Engineer: The target is a nucleotidyltransferase family protein from Gammaproteobacteria, possibly a single domain, and the site is a patch of helices and loops mixing acidic and hydrophobic residues.

Target sequence: MRAMILAAGCGERMRPLTDKTPKSMLEVNGKPLIQYHVENLVQSGIADIVINHAEFGDQIEDYLGDGHIYGARIVYSAEEDKLLDTAGGIVKALPLLGDEPFVSVNADIWTDFSFQQLSDLCLDRSDEDRSNRLAHIILVDNPAHNLQGDFSLSGDKVLNEGEPMLTFSGISIFRTEFFEDCSSGIASLAPMIRQAAAQGWVTGSHYQGEWQDIGTPERLQSLRQGFDHM

Starting minibinder, 79 residues: MPKYEQILVEGGYSPEVARRITEFAEEQYRRLYGHNPNLTKNQISEFLHLLFRFAREELGVNLLFSVAYEFVKELMREQ

Structure prediction before any mutation:
């Protein structure tokens, strides 16, 4: 099983912290955000990792190398400062991800989620009751900046409307068929998930452990302060 | 002081800490790479992590990646 870390975000809301450094390289407890994801994937048995990048991508490559320090095998998908958005970056990286289901994680989150929960899911093509399931997404409680939420759950089925609405965490597992009709270029992931959910092709789980999207300097500082008391 | 040592001081490290990191870095660079100014990405990664480990374990300080990266790039350039 392979995983993709989505690290091509520009980090505009993190300025000036991101004036010379990619958002994914900002540090918590002396460690860059992206390194936590590499280590957590390897700890979950997922050592083959694809990382995309755009602005300041050489810093990511020079920091992580080929991943051998972490017990990983890292390959990079350079987007050359192009705005491909999330799904566009995944589609460009598909040749590196192979034909099997793959884990996807946004680099700009902090979480204690175990990716083994996704590898154990087995988006198996031979499951007669779930043969049309193309994705499984992890939902979390709504943070203060997304109180309306993104999706609801009915059992494990992801729905575009309902009560309660929950927030998409940026953690998923996909079959490559999810992207089969997505052409190269700029493409957003959220609309594709909504379209697939409307067809009944998406399952999900509600994760209630630690999760934060590190989208502003204030949220980064708050997370760092949690470690200062340790 | 060397230009790369100034990068550490400007990055917020005391002159004593900057000197200790610089002396360690110069010694290890010569030992591992000689005078090669063109390290591979894996060599840069390994060298950065060697410096982070030294700073944390011997000096008790957190060496920020952004400062260390600029330091290593300048040290390479002056080979």
């Amino acid at each position: 099983m392979r995983a993709m870390i989505l690290a091509a975000g520009c980090g505009e809301r993190m300025r000036p912290l991101t004036d010379k450094t990619p958002k994914s390289m900002l540090e918590v407890n002396g460690k860059p955000l992206i390194q936590y994801h590499v280590e957590n994937l390897v700890q979950s048995g997922i050592a083959d990792i694809v990382i995309n990048h755009a602005e300041f991508g050489d810093q990511i490559e020079d920091y992580l190398g080929d991943g051998h320090i972490y017990g990983a095998r890292i390959v990079y998908s350079a987007e050359e400062d192009k705005l491909l958005d999330t799904a566009g970056g995944i589609v460009k990286a598909l040749p590196l991800l192979g034909d099997e289901p793959f884990v996807s994680v946004n680099a700009d989150i902090w979480t204690d989620f175990s990716f083994q929960q996704l590898s154990d899911l087995c988006l198996d093509r031979s499951d007669e009751d779930r043969s049309n399931r193309l994705a499984h997404i992890i939902l979390v409680d709504n943070p203060a900046h997304n109180l309306q939420g993104d999706f609801s759950l009915s059992g494990d089925k992801v729905l575009n409307e309902g009560e309660p609405m929950l927030t998409f965490s940026g953690i998923s597992i996909f079959r490559t068929e999810f992207f089969e009709d997505c052409s190269s270029g700029i493409a957003s992931l959220a609309p594709m998930i909504r379209q697939a959910a409307a067809q009944g092709w998406v399952t999900g789980s509600h994760y209630q452990g630690e999760w934060q999207d590190i989208g502003t300097p204030e949220r980064l500082q708050s997370l760092r302060q949690g470690f200062d008391h340790m | 002081m060397p230009k790369y040592e100034q990068i550490l001081v400007e990055g917020g490290y005391s002159p004593e800490v900057a000197r200790r990191i610089t002396e360690f870095a110069e010694e290890q660079y010569r030992r591992l790479y000689g005078h090669n100014p063109n390290l591979t990405k894996n060599q840069i990664s390994e060298f950065l992590h060697l410096l982070f480990r030294f700073a944390r374990e011997e000096l008790g300080v957190n060496l920020l990646f952004s400062v260390a990266y600029e330091f290593v790039k300048e040290l390479m350039r002056e080979q």

How do they meet?

Analyst: Binder helix 3 lies along the target from Glu61 to Tyr70, while helix 4 adds Phe65 and Tyr69 near target Gln59. All structures and effects on binding here are computed judgments of a modelled interface, not measurements. Each variant is compared with the reference, the best design so far.

Engineer: What does the binder substitution Ala25Gly do?

Analyst: It ranks about the same, so alanine stays. This helix 2 position makes no lasting target contact with either residue.

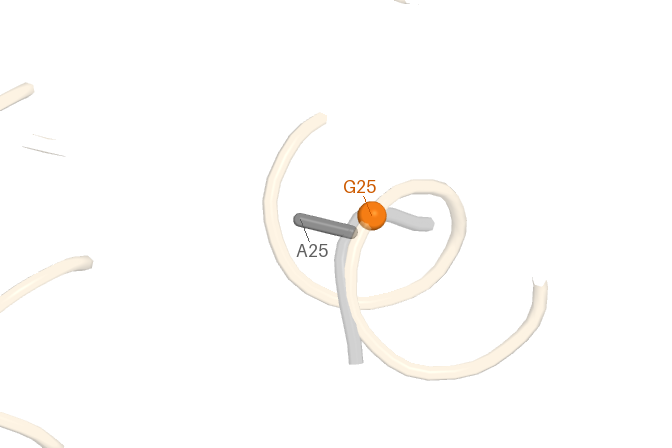
Ala25Gly, with the old side chain gray and the new orange; target residues, blue in close-ups, are too distant to appear here. In every panel, a dashed line is a polar contact in that particular model; some don't hold up in repeat predictions, and the text doesn't count them.

Engineer: And Asn42Asp/Glu46Met, in helix 3?

Analyst: Predicted affinity decreases sharply. Binder Asn42 hydrogen-bonds to both backbone and side chain of target Asp66; aspartate keeps only the backbone bond and brings two negative charges together. Methionine still rests on target His68 but loses the glutamate's hydrogen bond to it. Either change could be responsible.

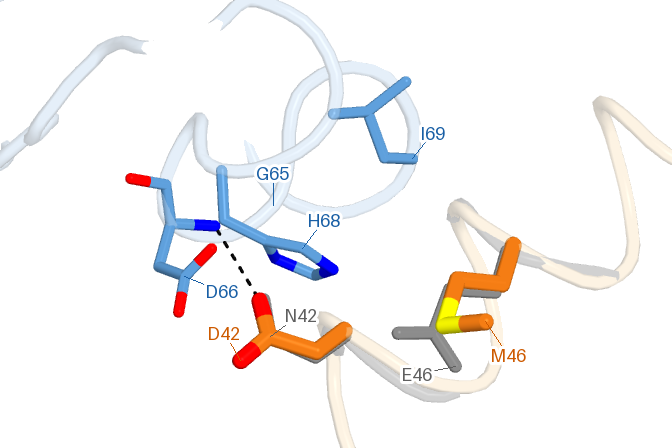
Asn42Asp/Glu46Met beside target Asp66, His68 and Ile69.

Engineer: What about Asn42Gln/Ile44Tyr/Tyr69Gln?

Analyst: It ranks far worse, and the binder cannot be placed reliably. In the reference, binder Ile44 and Tyr69 both lean on target Asp62, the tyrosine also hydrogen-bonding to it. With binder Asn42 altered too, no single cause stands out.

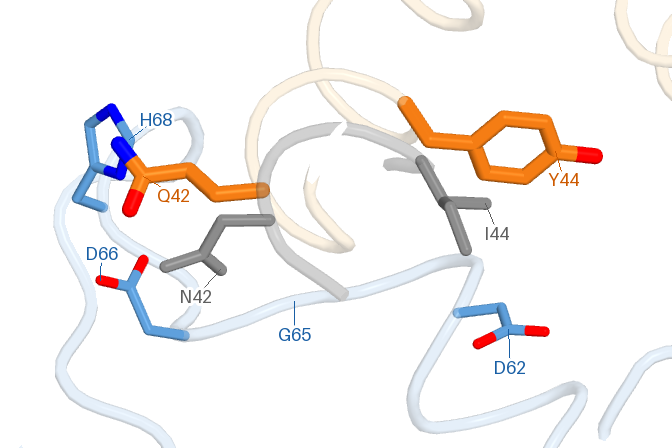
Asn42Gln and Ile44Tyr with target Asp62, Asp66 and His68.

Engineer: How does Leu64Asp/Ser66Leu fare?

Analyst: The pair ranks better and becomes the reference. In helix 4, serine only grazes target Thr21, whereas leucine lies against target Lys20, whose long side chain offers nonpolar surface. The loop aspartate sits near the like-charged target Glu27, which the old leucine hardly reaches. The new packing plausibly outweighs that repulsion, though neither substitution is tested alone.

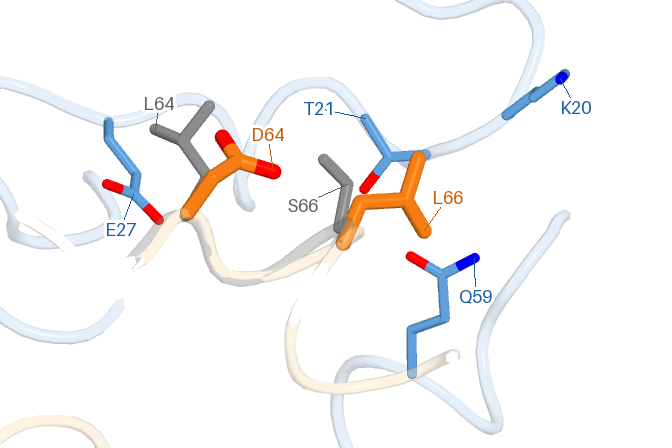
Leu64Asp/Ser66Leu among target Lys20, Thr21, Glu27 and Gln59.

Engineer: What happens with Lys41Arg/Asn42His/Phe65Asn?

Analyst: It is computed to be strongly unfavorable, with no dependable bound arrangement. It alters three reference contacts at once: the lysine's salt bridge to target Glu61, the asparagine's bonds to target Asp66, and the phenylalanine's packing on target Met25, Gln59 and Tyr63.

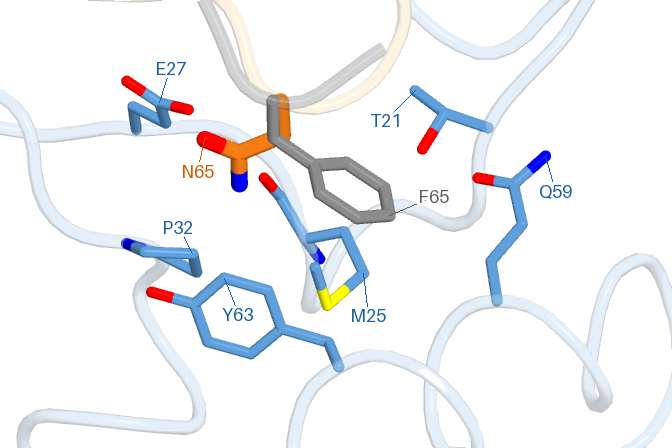
Phe65Asn overlaid on the reference pose, near target Met25, Gln59 and Tyr63.

Engineer: And Ser45Asp/Phe65Gln?

Analyst: This ranks far lower, and its placement is uncertain. Binder Ser45, in helix 3, hydrogen-bonds to the target backbone at Asp62 and Tyr63, a close approach that probably suits a larger, acidic residue poorly. Glutamine also puts a polar group where the ring packs.

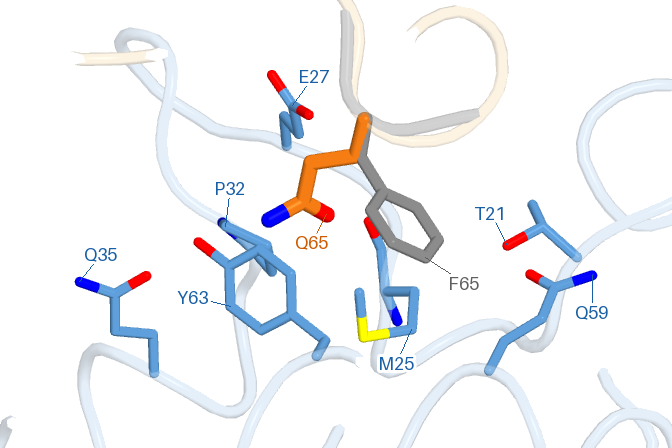
Phe65Gln overlaid on the reference pose, near target Met25, Gln35 and Tyr63.

Engineer: What does Phe65Leu do alone?

Analyst: Predicted affinity decreases greatly, and no trustworthy pose emerges. Leucine is hydrophobic too, so the surface around target Met25 and Tyr63 seems to need the size or flat shape of the aromatic ring.

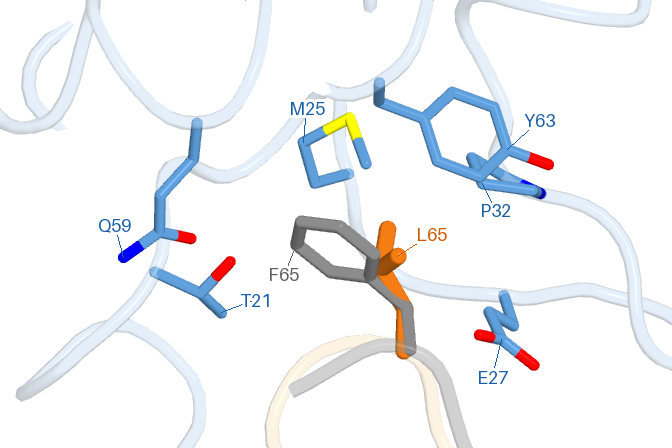
Phe65Leu overlaid on the reference pose, with target Met25, Gln59 and Tyr63.

Engineer: How about Lys41Asp/Phe52Ile/Tyr69His?

Analyst: It ranks far worse, leaving the new contacts unknown. Aspartate would reverse the charge facing target Glu61, isoleucine removes a helix 3 ring from target Tyr63, and histidine may not reach target Asp62 as tyrosine does. Their shares cannot be separated.

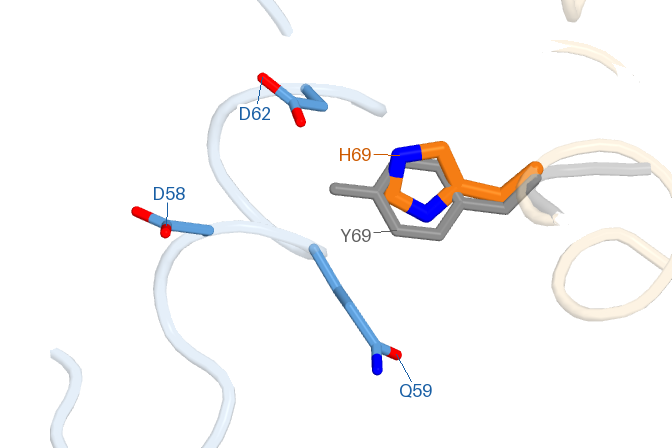
Tyr69His overlaid on the reference pose, by target Asp58, Gln59 and Asp62.

Engineer: What follows from Asp64His?

Analyst: Predicted affinity increases, making this the reference. The binder loop trades a negative charge beside target Glu27 for a hydrogen bond to it. Relief of repulsion and the new bond probably both help.

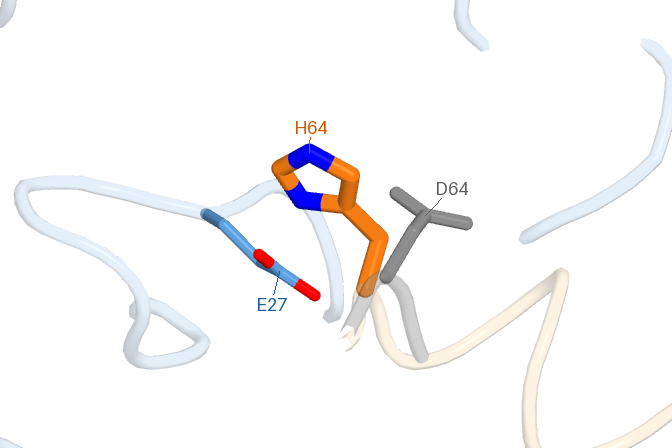
Asp64His next to target Glu27.

Engineer: And Asn38Asp/Thr40Ser/Phe52Lys?

Analyst: That variant ranks lower. Binder position 52 exchanges packing on target Tyr63 for a salt bridge to target Glu27. Binder Leu48 now meets that tyrosine, and binder Asn62 bonds to the glutamate while binder His64 lets go. Loop positions 38 and 40 have no stable target contact before or after, so the contacts do not clearly explain the decline.

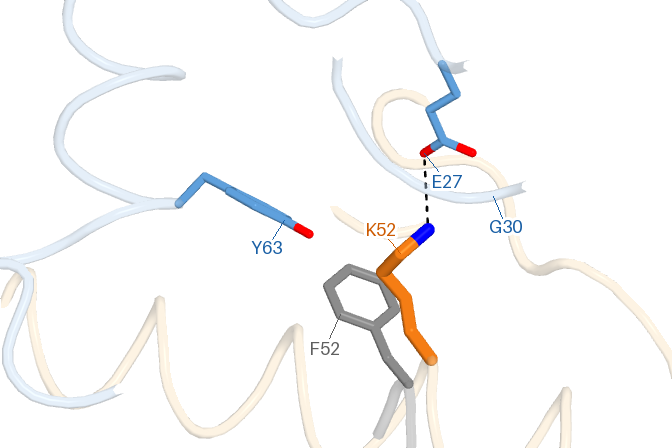
Phe52Lys with target Glu27, Gly30 and Tyr63.

Engineer: What about Pro37Lys/Phe52Lys/Asn62Asp?

Analyst: It ranks higher, and all three substitutions enter the reference. Binder Lys52 bridges to target Glu27, bonds to the backbone of target Gly30 and preserves packing on target Tyr63, using both its charged tip and its hydrocarbon stem. In the binder's loops, Asp62 settles against target Gly30, which asparagine only brushes, while position 37 stays uninvolved.

Binder Leu48 gains packing and His49 a hydrogen bond on target Tyr63, and binder Arg56 bonds to the backbone of target Asn29. Since Lys52 also appears in a lower-ranking variant, it cannot take sole credit.

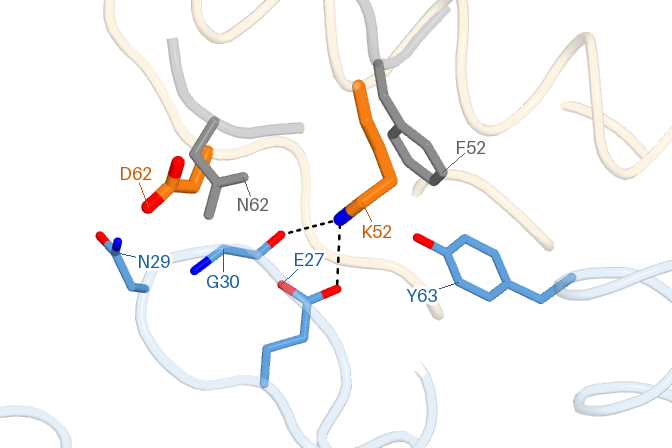
Phe52Lys and Asn62Asp with target Glu27, Asn29, Gly30 and Tyr63.

Engineer: How does His64Arg/Phe65Ser compare?

Analyst: It is computed to be unfavorable. Arginine scarcely reaches target Glu27, losing the histidine's bond. Serine adds its own bond to that glutamate and still touches target Tyr63, but gives up target Met25 and Gln59. Binder His49, Lys52 and Arg56 lose hydrogen bonds too, so the added polar contact apparently cannot compensate.

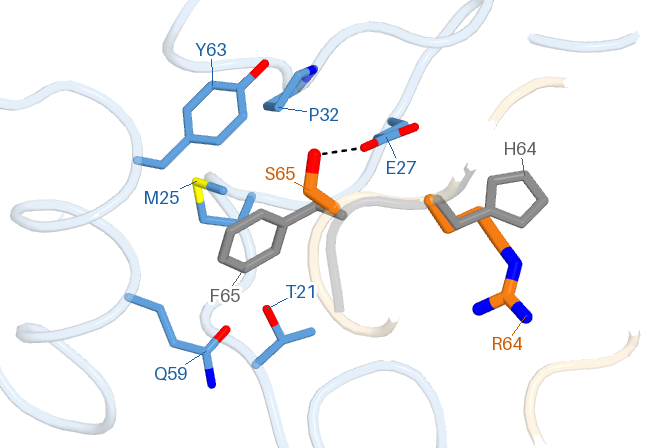
His64Arg/Phe65Ser near target Met25, Glu27, Gln59 and Tyr63.

Engineer: And Arg56Phe/Asp62Ile?

Analyst: The pair ranks far worse. Neither hydrophobic replacement holds a target contact, so the bonds to target Asn29 and packing on target Gly30 disappear. Binder His49 also loses its bond to target Tyr63, and binder Leu66 leaves target Lys20, suggesting a wider disturbance.

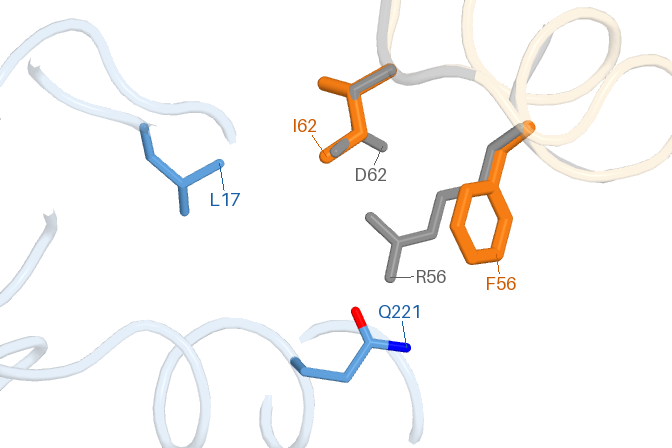
Arg56Phe/Asp62Ile, with the reference binder overlaid on the variant's pose, near target Leu17 and Gln221.

Engineer: What does Arg56Gln do alone?

Analyst: The ranking is essentially unchanged, and arginine stays. This helix 3 position loses its bonds to target Asn29, and binder Asp62 leaves target Gly30 to sit near the like-charged target Glu27. Meanwhile binder Lys41 gains a salt bridge to target Asp62. The arginine's bonds therefore look dispensable, or at least replaceable.

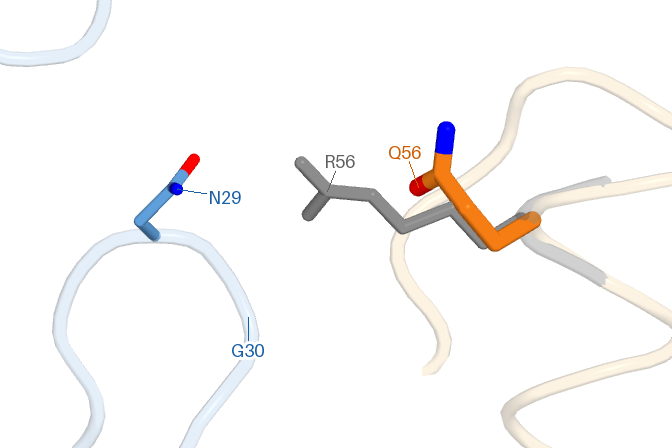
Arg56Gln beside target Asn29 and Gly30.

Engineer: How about His49Trp/Asp62Leu?

Analyst: Predicted affinity decreases. Binder His49, in helix 3, hydrogen-bonds to target Tyr63 and Tyr70 while packing against target Tyr63 and Ile69; tryptophan retains only the isoleucine contact. Leucine still meets target Gly30, and binder Lys41 gains a bridge to target Asp62. Losing the histidine is the likelier cause, though it is not isolated.

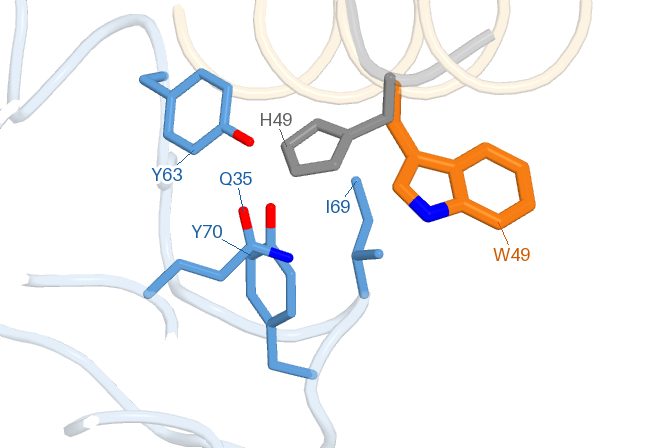
His49Trp among target Gln35, Tyr63, Ile69 and Tyr70.

Engineer: And Lys41Phe?

Analyst: It ranks far lower, with no reliable docking. In helix 3, the lysine both lies against target Glu61 and pairs with its charge. A bulky, neutral ring cannot form that salt bridge, which probably explains the drop.

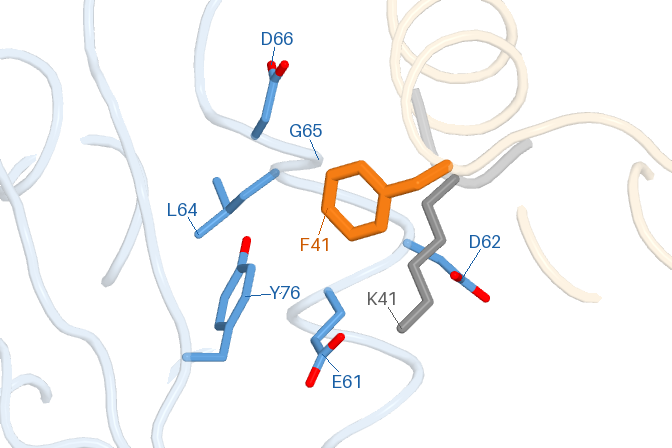
Lys41Phe overlaid on the reference pose, near target Glu61, Asp62 and Asp66.

Engineer: Which design is best overall?

Analyst: The one carrying Pro37Lys/Phe52Lys/Asn62Asp/Leu64His/Ser66Leu. It ranks far better than the start, and its interface is confidently predicted.

Final sequence: MPKYEQILVEGGYSPEVARRITEFAEEQYRRLYGHNKNLTKNQISEFLHLLKRFAREELGVDLHFLVAYEFVKELMREQ

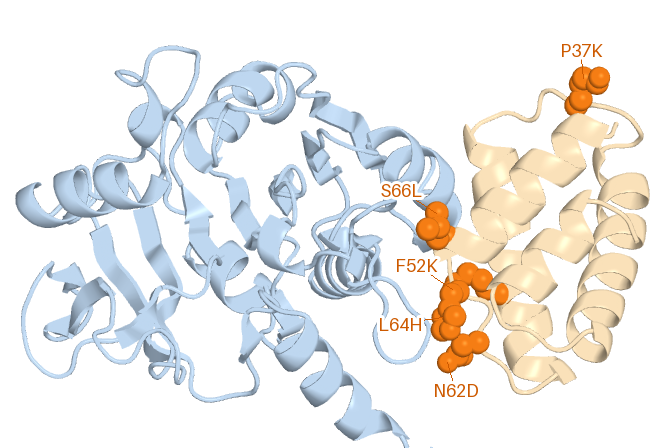
The final complex, with the target pale blue, the binder pale orange and side chains that differ from the start as orange spheres.

Engineer: What does this target want from a binder?

Analyst: The predictions most clearly favor an aromatic ring at binder position 65, against target Met25, Gln59 and Tyr63; lysine at 41, facing target Glu61; and a hydrogen-bonding histidine over an acid at 64, beside target Glu27. Single substitutions support each.

Combined substitutions suggest keeping the binder's neutral Asn42 and small Ser45 along the target backbone, with binder Glu46 bonding to target His68, binder His49 to the target's tyrosines, and binder Ile44 and Tyr69 covering target Asp62. They also favor binder Leu66 against target Lys20, and binder Lys52 together with Asp62 around target Glu27 and Gly30.

The predictions argue against shrinking the ring at 65, removing the positive charge at 41 and, less certainly, placing acids at 42 or 45 or swapping the binder's polar contacts for bulky hydrophobic ones.